Researcher: The target is LexA, the SOS-response repressor and protease from Paenibacillus, possibly just one domain of it: MTLESIFGKVVKSIRINKNITQAQLAAESTLERTYISELENGKYQPTLTSLFDIARGLGIKPSDLVKLVELEFENQSNR

The starting binder is an antibody Fv: VH: QVQLQESGPGLVKPSETLSLTCTVSGFSLSRNFIHWVRQAPGKGLEWLGVIYGKGNTRYNTPFTSRLTISVDTSKNQFSLKLSSVTAADTAVYYCARRGMTYLDHWGQGTLVTVSS VL: EIVLTQSPDFQSVTPKEKVTITCRASQSVGYNLHWYQQKPDQSPKLLIKHGSELASGIPSRFSGSGSGTDFTLTINSLEAEDAATYYCQQHEPGPFTFGQGTKLEIK

Predicted structure:
Amino acid sequence: MTLESIFGKVVKSIRINKNITQAQLAAESTLERTYISELENGKYQPTLTSLFDIARGLGIKPSDLVKLVELEFENQSNR
Amino acid sequence: QVQLQESGPGLVKPSETLSLTCTVSGFSLSRNFIHWVRQAPGKGLEWLGVIYGKGNTRYNTPFTSRLTISVDTSKNQFSLKLSSVTAADTAVYYCARRGMTYLDHWGQGTLVTVSS
Amino acid sequence: EIVLTQSPDFQSVTPKEKVTITCRASQSVGYNLHWYQQKPDQSPKLLIKHGSELASGIPSRFSGSGSGTDFTLTINSLEAEDAATYYCQQHEPGPFTFGQGTKLEIK
Repeated sequence: MTLESIFGKVVKSIRINKNITQAQLAAESTLERTYISELENGKYQPTLTSLFDIARGLGIKPSDLVKLVELEFENQSNR
Repeated sequence: QVQLQESGPGLVKPSETLSLTCTVSGFSLSRNFIHWVRQAPGKGLEWLGVIYGKGNTRYNTPFTSRLTISVDTSKNQFSLKLSSVTAADTAVYYCARRGMTYLDHWGQGTLVTVSS
Repeated sequence: EIVLTQSPDFQSVTPKEKVTITCRASQSVGYNLHWYQQKPDQSPKLLIKHGSELASGIPSRFSGSGSGTDFTLTINSLEAEDAATYYCQQHEPGPFTFGQGTKLEIK
């Protein structure tokens, strides 16, 4: 999987687990709902700014979001 | 430097509309959200609502029919209107900034007394 | 709605003693639990963020621990200036909620 796909997968997993809609995440992140949808589908690498805004919208620290992405990257690399 | 300042009338008559402003400076309105929190005398903190960077709002359930939060970005001002007030709405009203998931800066608060 | 329940509601404390305040969430908030201190006639002040991280300028005698549903605020050696009401707060994206508060008074 590409890093974009890994990032999108992690974001979606956290959002679903917290019962957050894409519209709610967009509002909290100051991003467009269509951007959230495409990002979750692996279409984009976020800027650093977008990463911090997304972490806020998910209610987690930016460092923890990056850690979860790193963990998923390692899991994919071990397969 | 981050500043928030609440202002409005100290006294409001029952059944009228309570109207407050929060004037802010020192931070980006698009990346930070303004929350309103109140505290009745001798009571705990009660969350009222939030306004997001695009001007959309979310209100605490008991207030959805009476509360309006808005922003005038050209003036760096947020407004709170609470309609049909009663003595139960007597409180200190705070505006506070959220950058992450906590309220890191609070205004000094303004007391509003609802009295006939 | 996530309900936060603090214990105790009130505590009379002696300077230099260790004080422990708890906050229990009705469902998991992960580490999205923050603590505020409110001295009489003052605005609340951020004390601890994310369950355990001291806010800027907060003395090291304050500490926090916990995650999920059970959180603890500790004052290791109480000072007279720590007489205040303490609130926990959560934001699991959605409505903010506060605990009912814990008032500390000096004996």

Where do they meet?

Modeller: On a site of helices and adjoining loops. All structures and binding effects discussed here are computed, not measured. Numbering is sequential along each chain.

Heavy Phe33 lies against target Glu28, Thr30 and Arg56, with heavy Tyr52 on target Ala27 and Glu28, and heavy Met100 on target Arg56. Heavy Arg31, Lys54 and Arg98 form salt bridges to target Asp53, Glu32 and Glu28, respectively. Light Glu92 and Glu53 pair with target Lys18 and Lys61, while light Asn32 and Pro93 meet the target loop at Gly59.

Researcher: What does heavy Phe33→Arg, in CDR-H1, do?

Modeller: It is expected to reduce affinity sharply. The mutant has no reliable pose, so its contacts are unknown. Replacing a flat ring with a flexible, positive side chain plausibly sacrifices packing and brings like charges together at target Arg56.

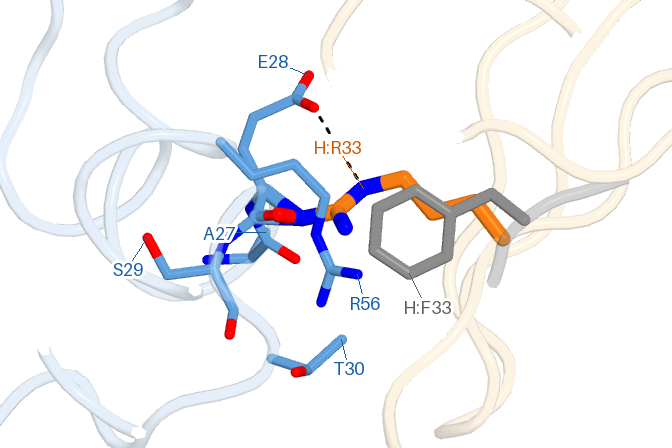
Heavy Phe33→Arg, with the old side chain in gray, the new one in orange, and target residues including Glu28, Thr30 and Arg56 in blue. In every panel, a dashed line is a polar contact in that particular model; only those that persist from model to model count as bonds in the text.

Researcher: And heavy Gly99→Ala, in CDR-H3?

Modeller: Predicted affinity increases, making this the best design so far. Glycine only grazes target Arg56, and alanine has no consistent target contact, so contacts do not explain the gain. Alanine allows fewer backbone conformations and may steady the loop.

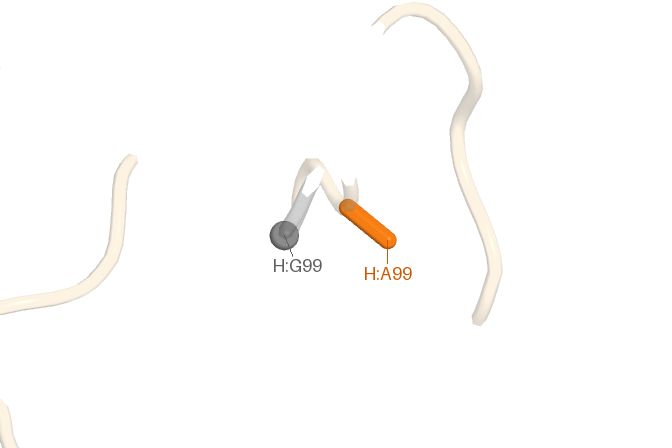
Heavy Gly99→Ala, with no target residue near enough to be drawn.

Researcher: What about heavy Arg31→Leu + light Tyr31→Arg + light His91→Asn?

Modeller: A large predicted loss, and the mutant cannot be placed with confidence. Beforehand, heavy Arg31 pairs with target Asp53, light Tyr31 hydrogen-bonds to target Asp64 and the Lys61 backbone, and light His91 just brushes target Glu28. Disturbing polar contacts on both chains could be costly, but no single mutation can be blamed.

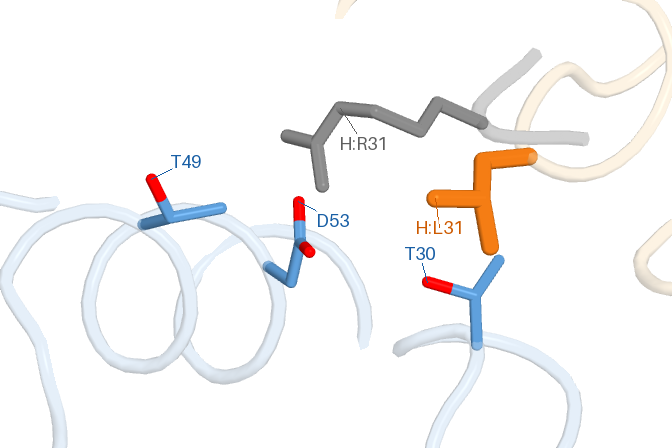
Heavy Arg31→Leu, laid onto the earlier design's pose, beside target Thr30, Thr49 and Asp53.

Researcher: How does heavy Phe33→Tyr fare?

Modeller: It is far inferior by the score. Phenylalanine rests against target Glu28 and Arg56, whereas tyrosine yields no dependable pose. Since only a hydroxyl is added, there may be too little room at the ring's tip.

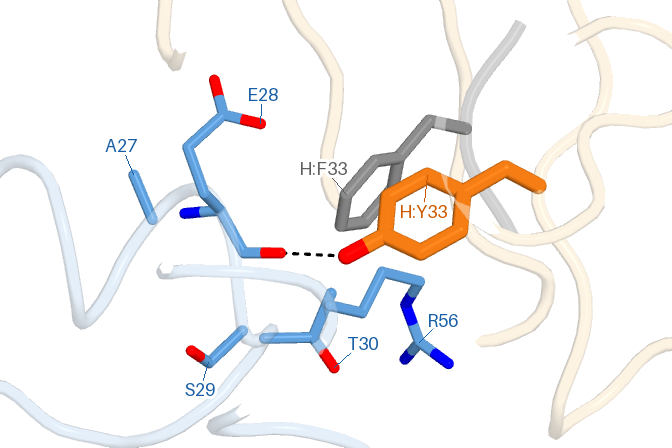
Heavy Phe33→Tyr near target Ala27, Glu28, Thr30 and Arg56.

Researcher: And heavy Phe33→His?

Modeller: That is expected to enhance affinity, and it joins heavy Ala99 in the best design so far. Histidine preserves the packing against target Glu28 and Arg56 and adds a hydrogen bond to the Glu28 backbone. Its compact ring appears to supply both a flat surface and a well-placed polar atom.

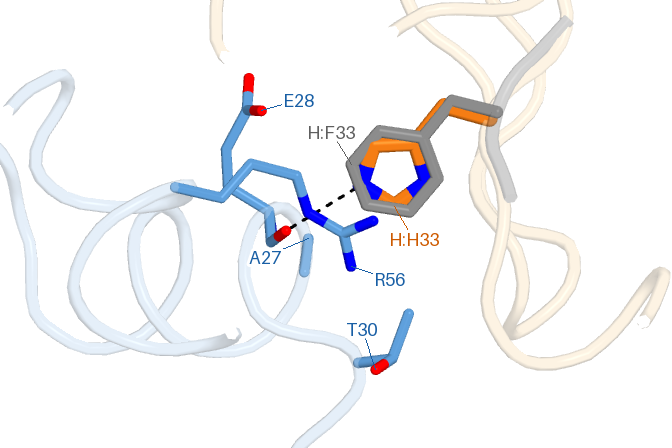
Heavy Phe33→His with target Ala27, Glu28, Thr30 and Arg56.

Researcher: What happens with heavy Lys54→Gly + light Glu92→Trp + light Gly94→Leu?

Modeller: Predicted affinity decreases. In CDR-H2, glycine gives up the salt bridge to target Glu32 and nearly all packing against target Thr30 and Leu31. In CDR-L3, tryptophan spreads over target Lys18, Ile20, Glu28, Gly57 and Leu58, but cannot keep the salt bridge to Lys18. Light Leu94 scarcely reaches target Glu28, and light Pro93 loses target Ile20. The new packing may not repay these losses, though the mutations' effects cannot be separated.

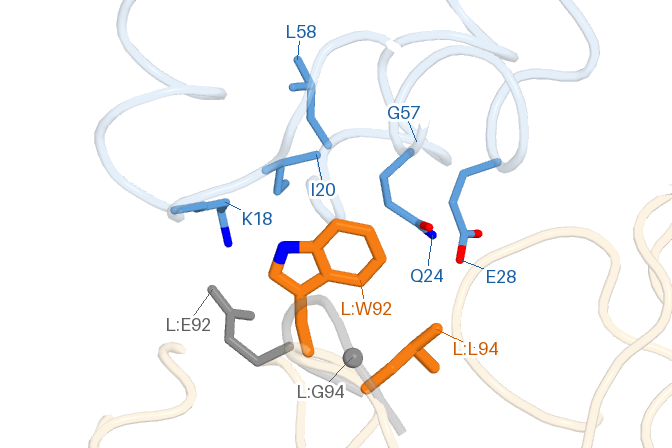
Light Glu92→Trp + light Gly94→Leu amid target Lys18, Ile20, Gln24, Glu28, Gly57 and Leu58.

Researcher: What about light Glu53→Asp, in CDR-L2?

Modeller: Predicted affinity is essentially unchanged, and glutamate stays. Both acids form a salt bridge with target Lys61, whose flexible side chain can probably accommodate either length.

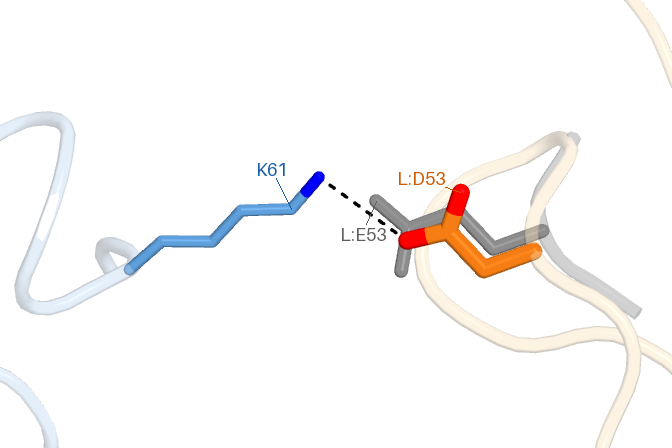
Light Glu53→Asp beside target Lys61.

Researcher: And heavy Ala99→Leu + light Asn32→Gln + light Glu92→Trp?

Modeller: This mutant is inferior by the score. Heavy Leu99, like alanine, makes no lasting contact, and light Trp92 keeps the packing against target Lys18 without the salt bridge. Light Gln32 retains the hydrogen bond to the target Gly59 backbone and adds packing there. Heavy Lys54 gains a hydrogen bond to the target Leu31 backbone, and heavy Met100 reaches target Ala55. However, light Tyr31 loses its hold on target Lys61 and Asp64, which may outweigh those additions.

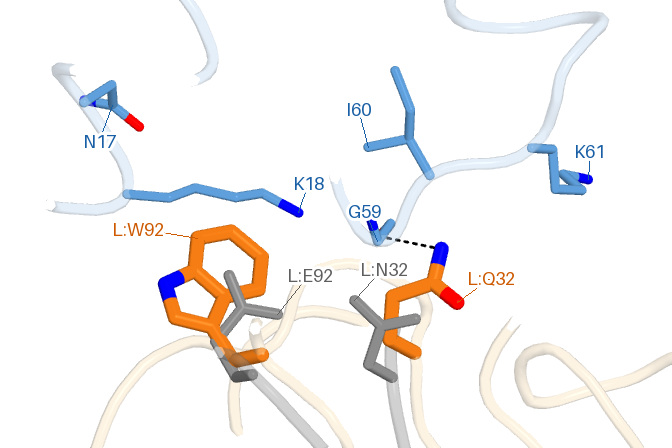
Light Asn32→Gln + light Glu92→Trp with target Lys18, Gly59, Ile60 and Lys61.

Researcher: What does light Asn32→Gln, in CDR-L1, do alone?

Modeller: Predicted affinity decreases steeply. Glutamine lies against target Gly59 and Ile60 but lacks asparagine's hydrogen bond to the Gly59 backbone. Light Tyr31 again parts from target Lys61 and Asp64. That happens in both glutamine mutants, suggesting that the extra methylene disrupts the neighbor's fit against the target.

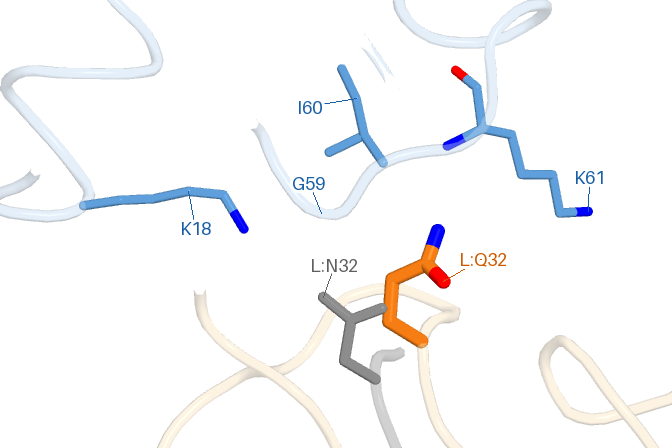
Light Asn32→Gln near target Lys18, Gly59, Ile60 and Lys61.

Researcher: How about heavy His33→Asn?

Modeller: It is expected to reduce affinity. Asparagine keeps the hydrogen bond to the target Glu28 backbone but loses the packing against target Glu28 and Arg56. The ring therefore seems to contribute something beyond that bond.

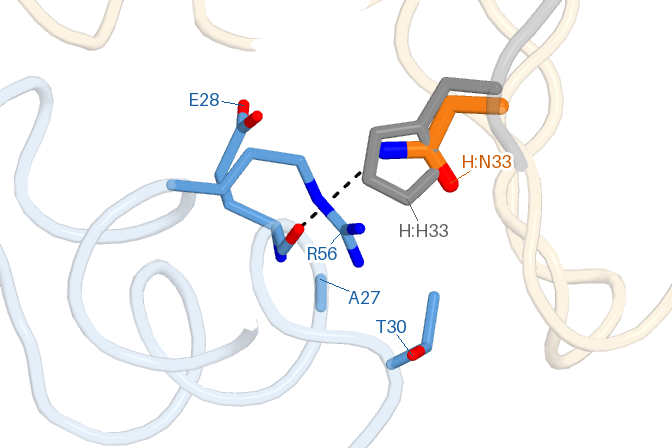
Heavy His33→Asn beside target Ala27, Glu28, Thr30 and Arg56.

Researcher: And heavy His33→Pro?

Modeller: A predicted loss. Proline still touches target Arg56, but neither packs against nor hydrogen-bonds to target Glu28. Heavy Arg58 gains a salt bridge to that glutamate, while heavy Arg98 comes near the like charge of target Arg56 and heavy Thr101 leaves target Gly59. The new ion pair apparently cannot compensate.

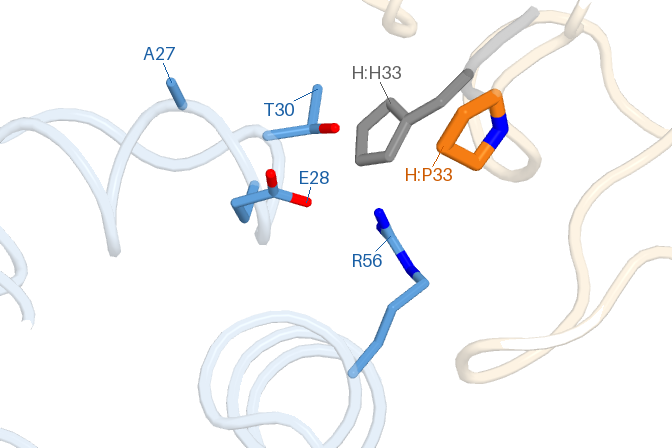
Heavy His33→Pro with target Ala27, Glu28, Thr30 and Arg56.

Researcher: What does heavy Asn56→Leu, in CDR-H2, do?

Modeller: Predicted affinity holds about level, so asparagine remains. Either side chain only skims target Ala27, probably leaving little surface for a more hydrophobic residue to bury.

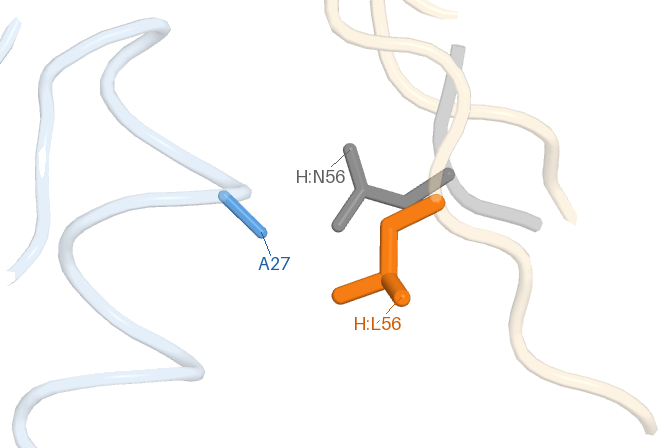
Heavy Asn56→Leu next to target Ala27.

Researcher: And heavy Arg31→Glu, in CDR-H1?

Modeller: Predicted affinity decreases. This position's backbone still hydrogen-bonds to target Arg56, but the salt bridge with target Asp53 gives way to two neighboring negative charges. Turning attraction into repulsion is the likely cost.

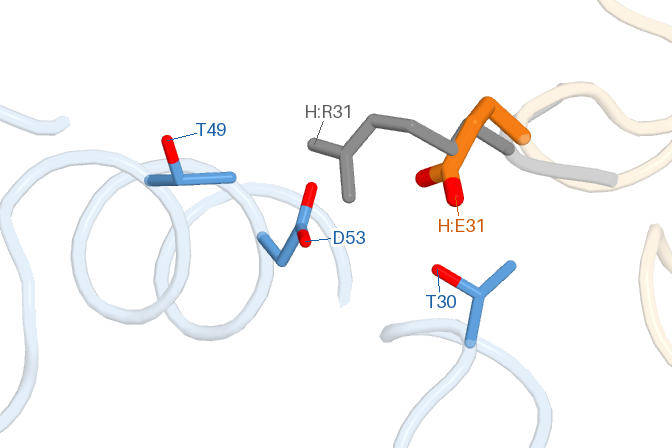
Heavy Arg31→Glu near target Thr30, Thr49 and Asp53.

Researcher: What happens with heavy Arg98→Gln + light Val29→Ile + light Glu92→Trp?

Modeller: A predicted gain, and all three enter the best design so far. In CDR-H3, heavy Gln98 gives up the salt bridge to target Glu28 and only brushes it and target Arg56, while light His91 gains a hydrogen bond to that glutamate. Light Trp92 rests against target Lys18 without the former salt bridge. Light position 29 has no regular target contact as valine or isoleucine.

Burying charges costs hydration, so neutral contacts might serve as well here, and isoleucine might support CDR-L1 internally. None of these mutations appears alone, so the credit belongs to the combination.

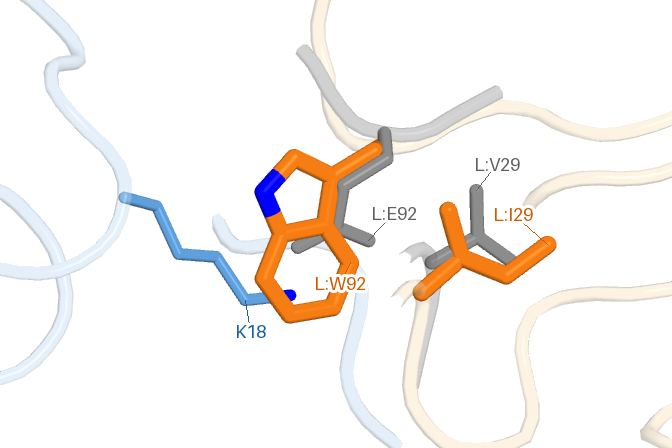
Light Glu92→Trp + light Val29→Ile, shown with target Lys18.

Researcher: How does heavy Thr101→Tyr, in CDR-H3, fare?

Modeller: It is inferior by the score. Threonine sits against target Gly59; tyrosine also reaches target Arg56 and Ile60 and hydrogen-bonds to the Ile60 backbone. The heavy Ala99 backbone gains a hydrogen bond to target Arg56, but heavy Met100 loses its packing there. The bulky ring may rearrange the loop at a cost greater than its added contacts return.

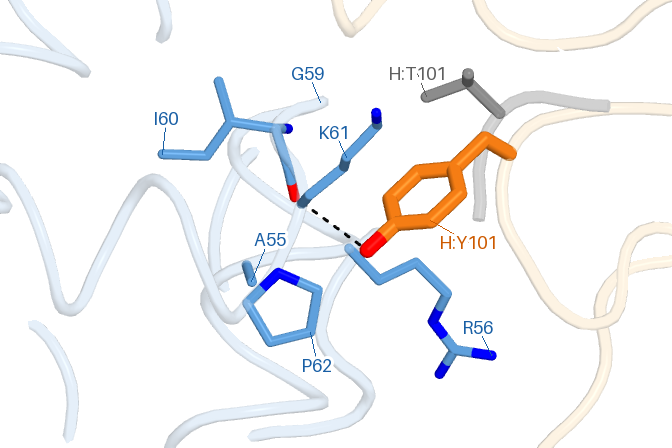
Heavy Thr101→Tyr among target Ala55, Arg56, Gly59, Ile60, Lys61 and Pro62.

Researcher: What about heavy His33→Asp?

Modeller: It is expected to reduce affinity. Histidine's contacts with target Glu28 and Arg56 disappear, and the antibody adopts a different pose, with aspartate forming a salt bridge to target Lys18. A small acid may be poorly suited to the original spot beside target Glu28.

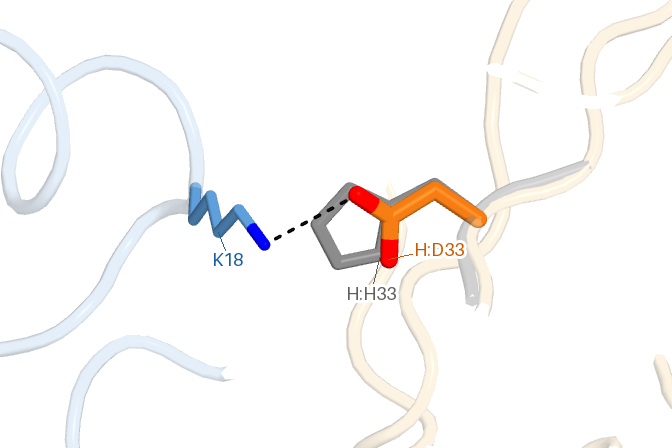
Heavy His33→Asp with target Lys18, the old binder laid onto the new pose.

Researcher: And heavy His33→Pro, now in the design carrying heavy Gln98, light Ile29 and light Trp92?

Modeller: A large predicted loss. Proline again retains target Arg56 but loses the packing and hydrogen bond at target Glu28. Heavy Lys54 trades packing against target Leu31 for a hydrogen bond to its backbone, and heavy Met100 gains target Ala55. Both proline mutants point to the value of engaging target Glu28, though the contacts do not settle why this drop is larger.

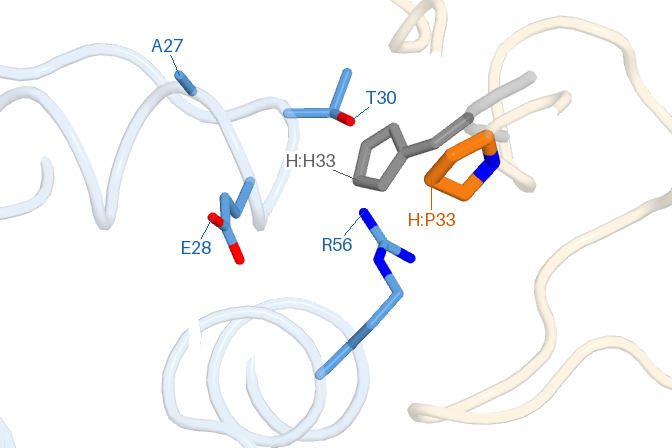
Heavy His33→Pro near target Ala27, Glu28, Thr30 and Arg56.

Researcher: Which design comes out best overall?

Modeller: The one with heavy Phe33→His + heavy Arg98→Gln + heavy Gly99→Ala + light Val29→Ile + light Glu92→Trp. Its predicted affinity is far above the starting design's, and its interface is modelled with confidence. Its sequence is: VH: QVQLQESGPGLVKPSETLSLTCTVSGFSLSRNHIHWVRQAPGKGLEWLGVIYGKGNTRYNTPFTSRLTISVDTSKNQFSLKLSSVTAADTAVYYCARQAMTYLDHWGQGTLVTVSS VL: EIVLTQSPDFQSVTPKEKVTITCRASQSIGYNLHWYQQKPDQSPKLLIKHGSELASGIPSRFSGSGSGTDFTLTINSLEAEDAATYYCQQHWPGPFTFGQGTKLEIK

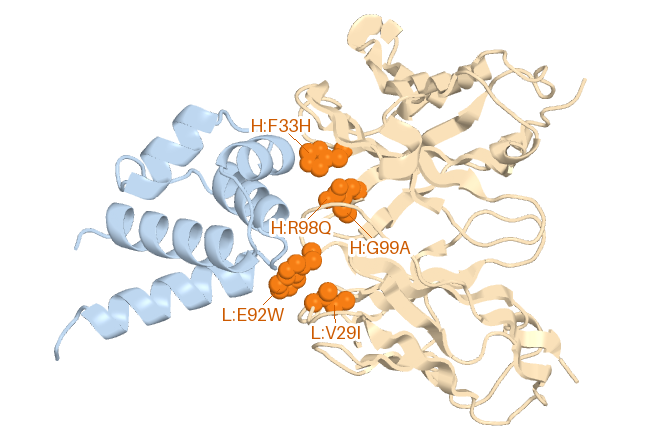
The whole final complex, with the target pale blue, the binder pale orange and side chains that differ from the start as orange spheres.

Researcher: So what does this target want from a binder?

Modeller: The predictions favor a compact, hydrogen-bonding ring at heavy position 33, where histidine packs against target Glu28 and Arg56 and bonds to the Glu28 backbone. They favor a positive residue at heavy 31, facing target Asp53, and a short amide at light 32, bonding to the target Gly59 backbone while leaving light Tyr31 against target Lys61 and Asp64. Either acid serves at light 53, and alanine is preferred to glycine at heavy 99. Heavy Gln98, light Ile29 and light Trp92 are supported as a set.

The modelled interface also rests on heavy Lys54 pairing with target Glu32, heavy Tyr52 and Arg58 bonding to target Gln24, and packing by heavy Met100 and light Pro93, although no mutant isolates their contributions.

The predictions argue against arginine, tyrosine, asparagine, proline or aspartate at heavy 33, glutamate at heavy 31, glutamine at light 32 and tyrosine at heavy 101. Around the target's Gly59 loop especially, they favor modest side chains that leave their neighbors' contacts intact.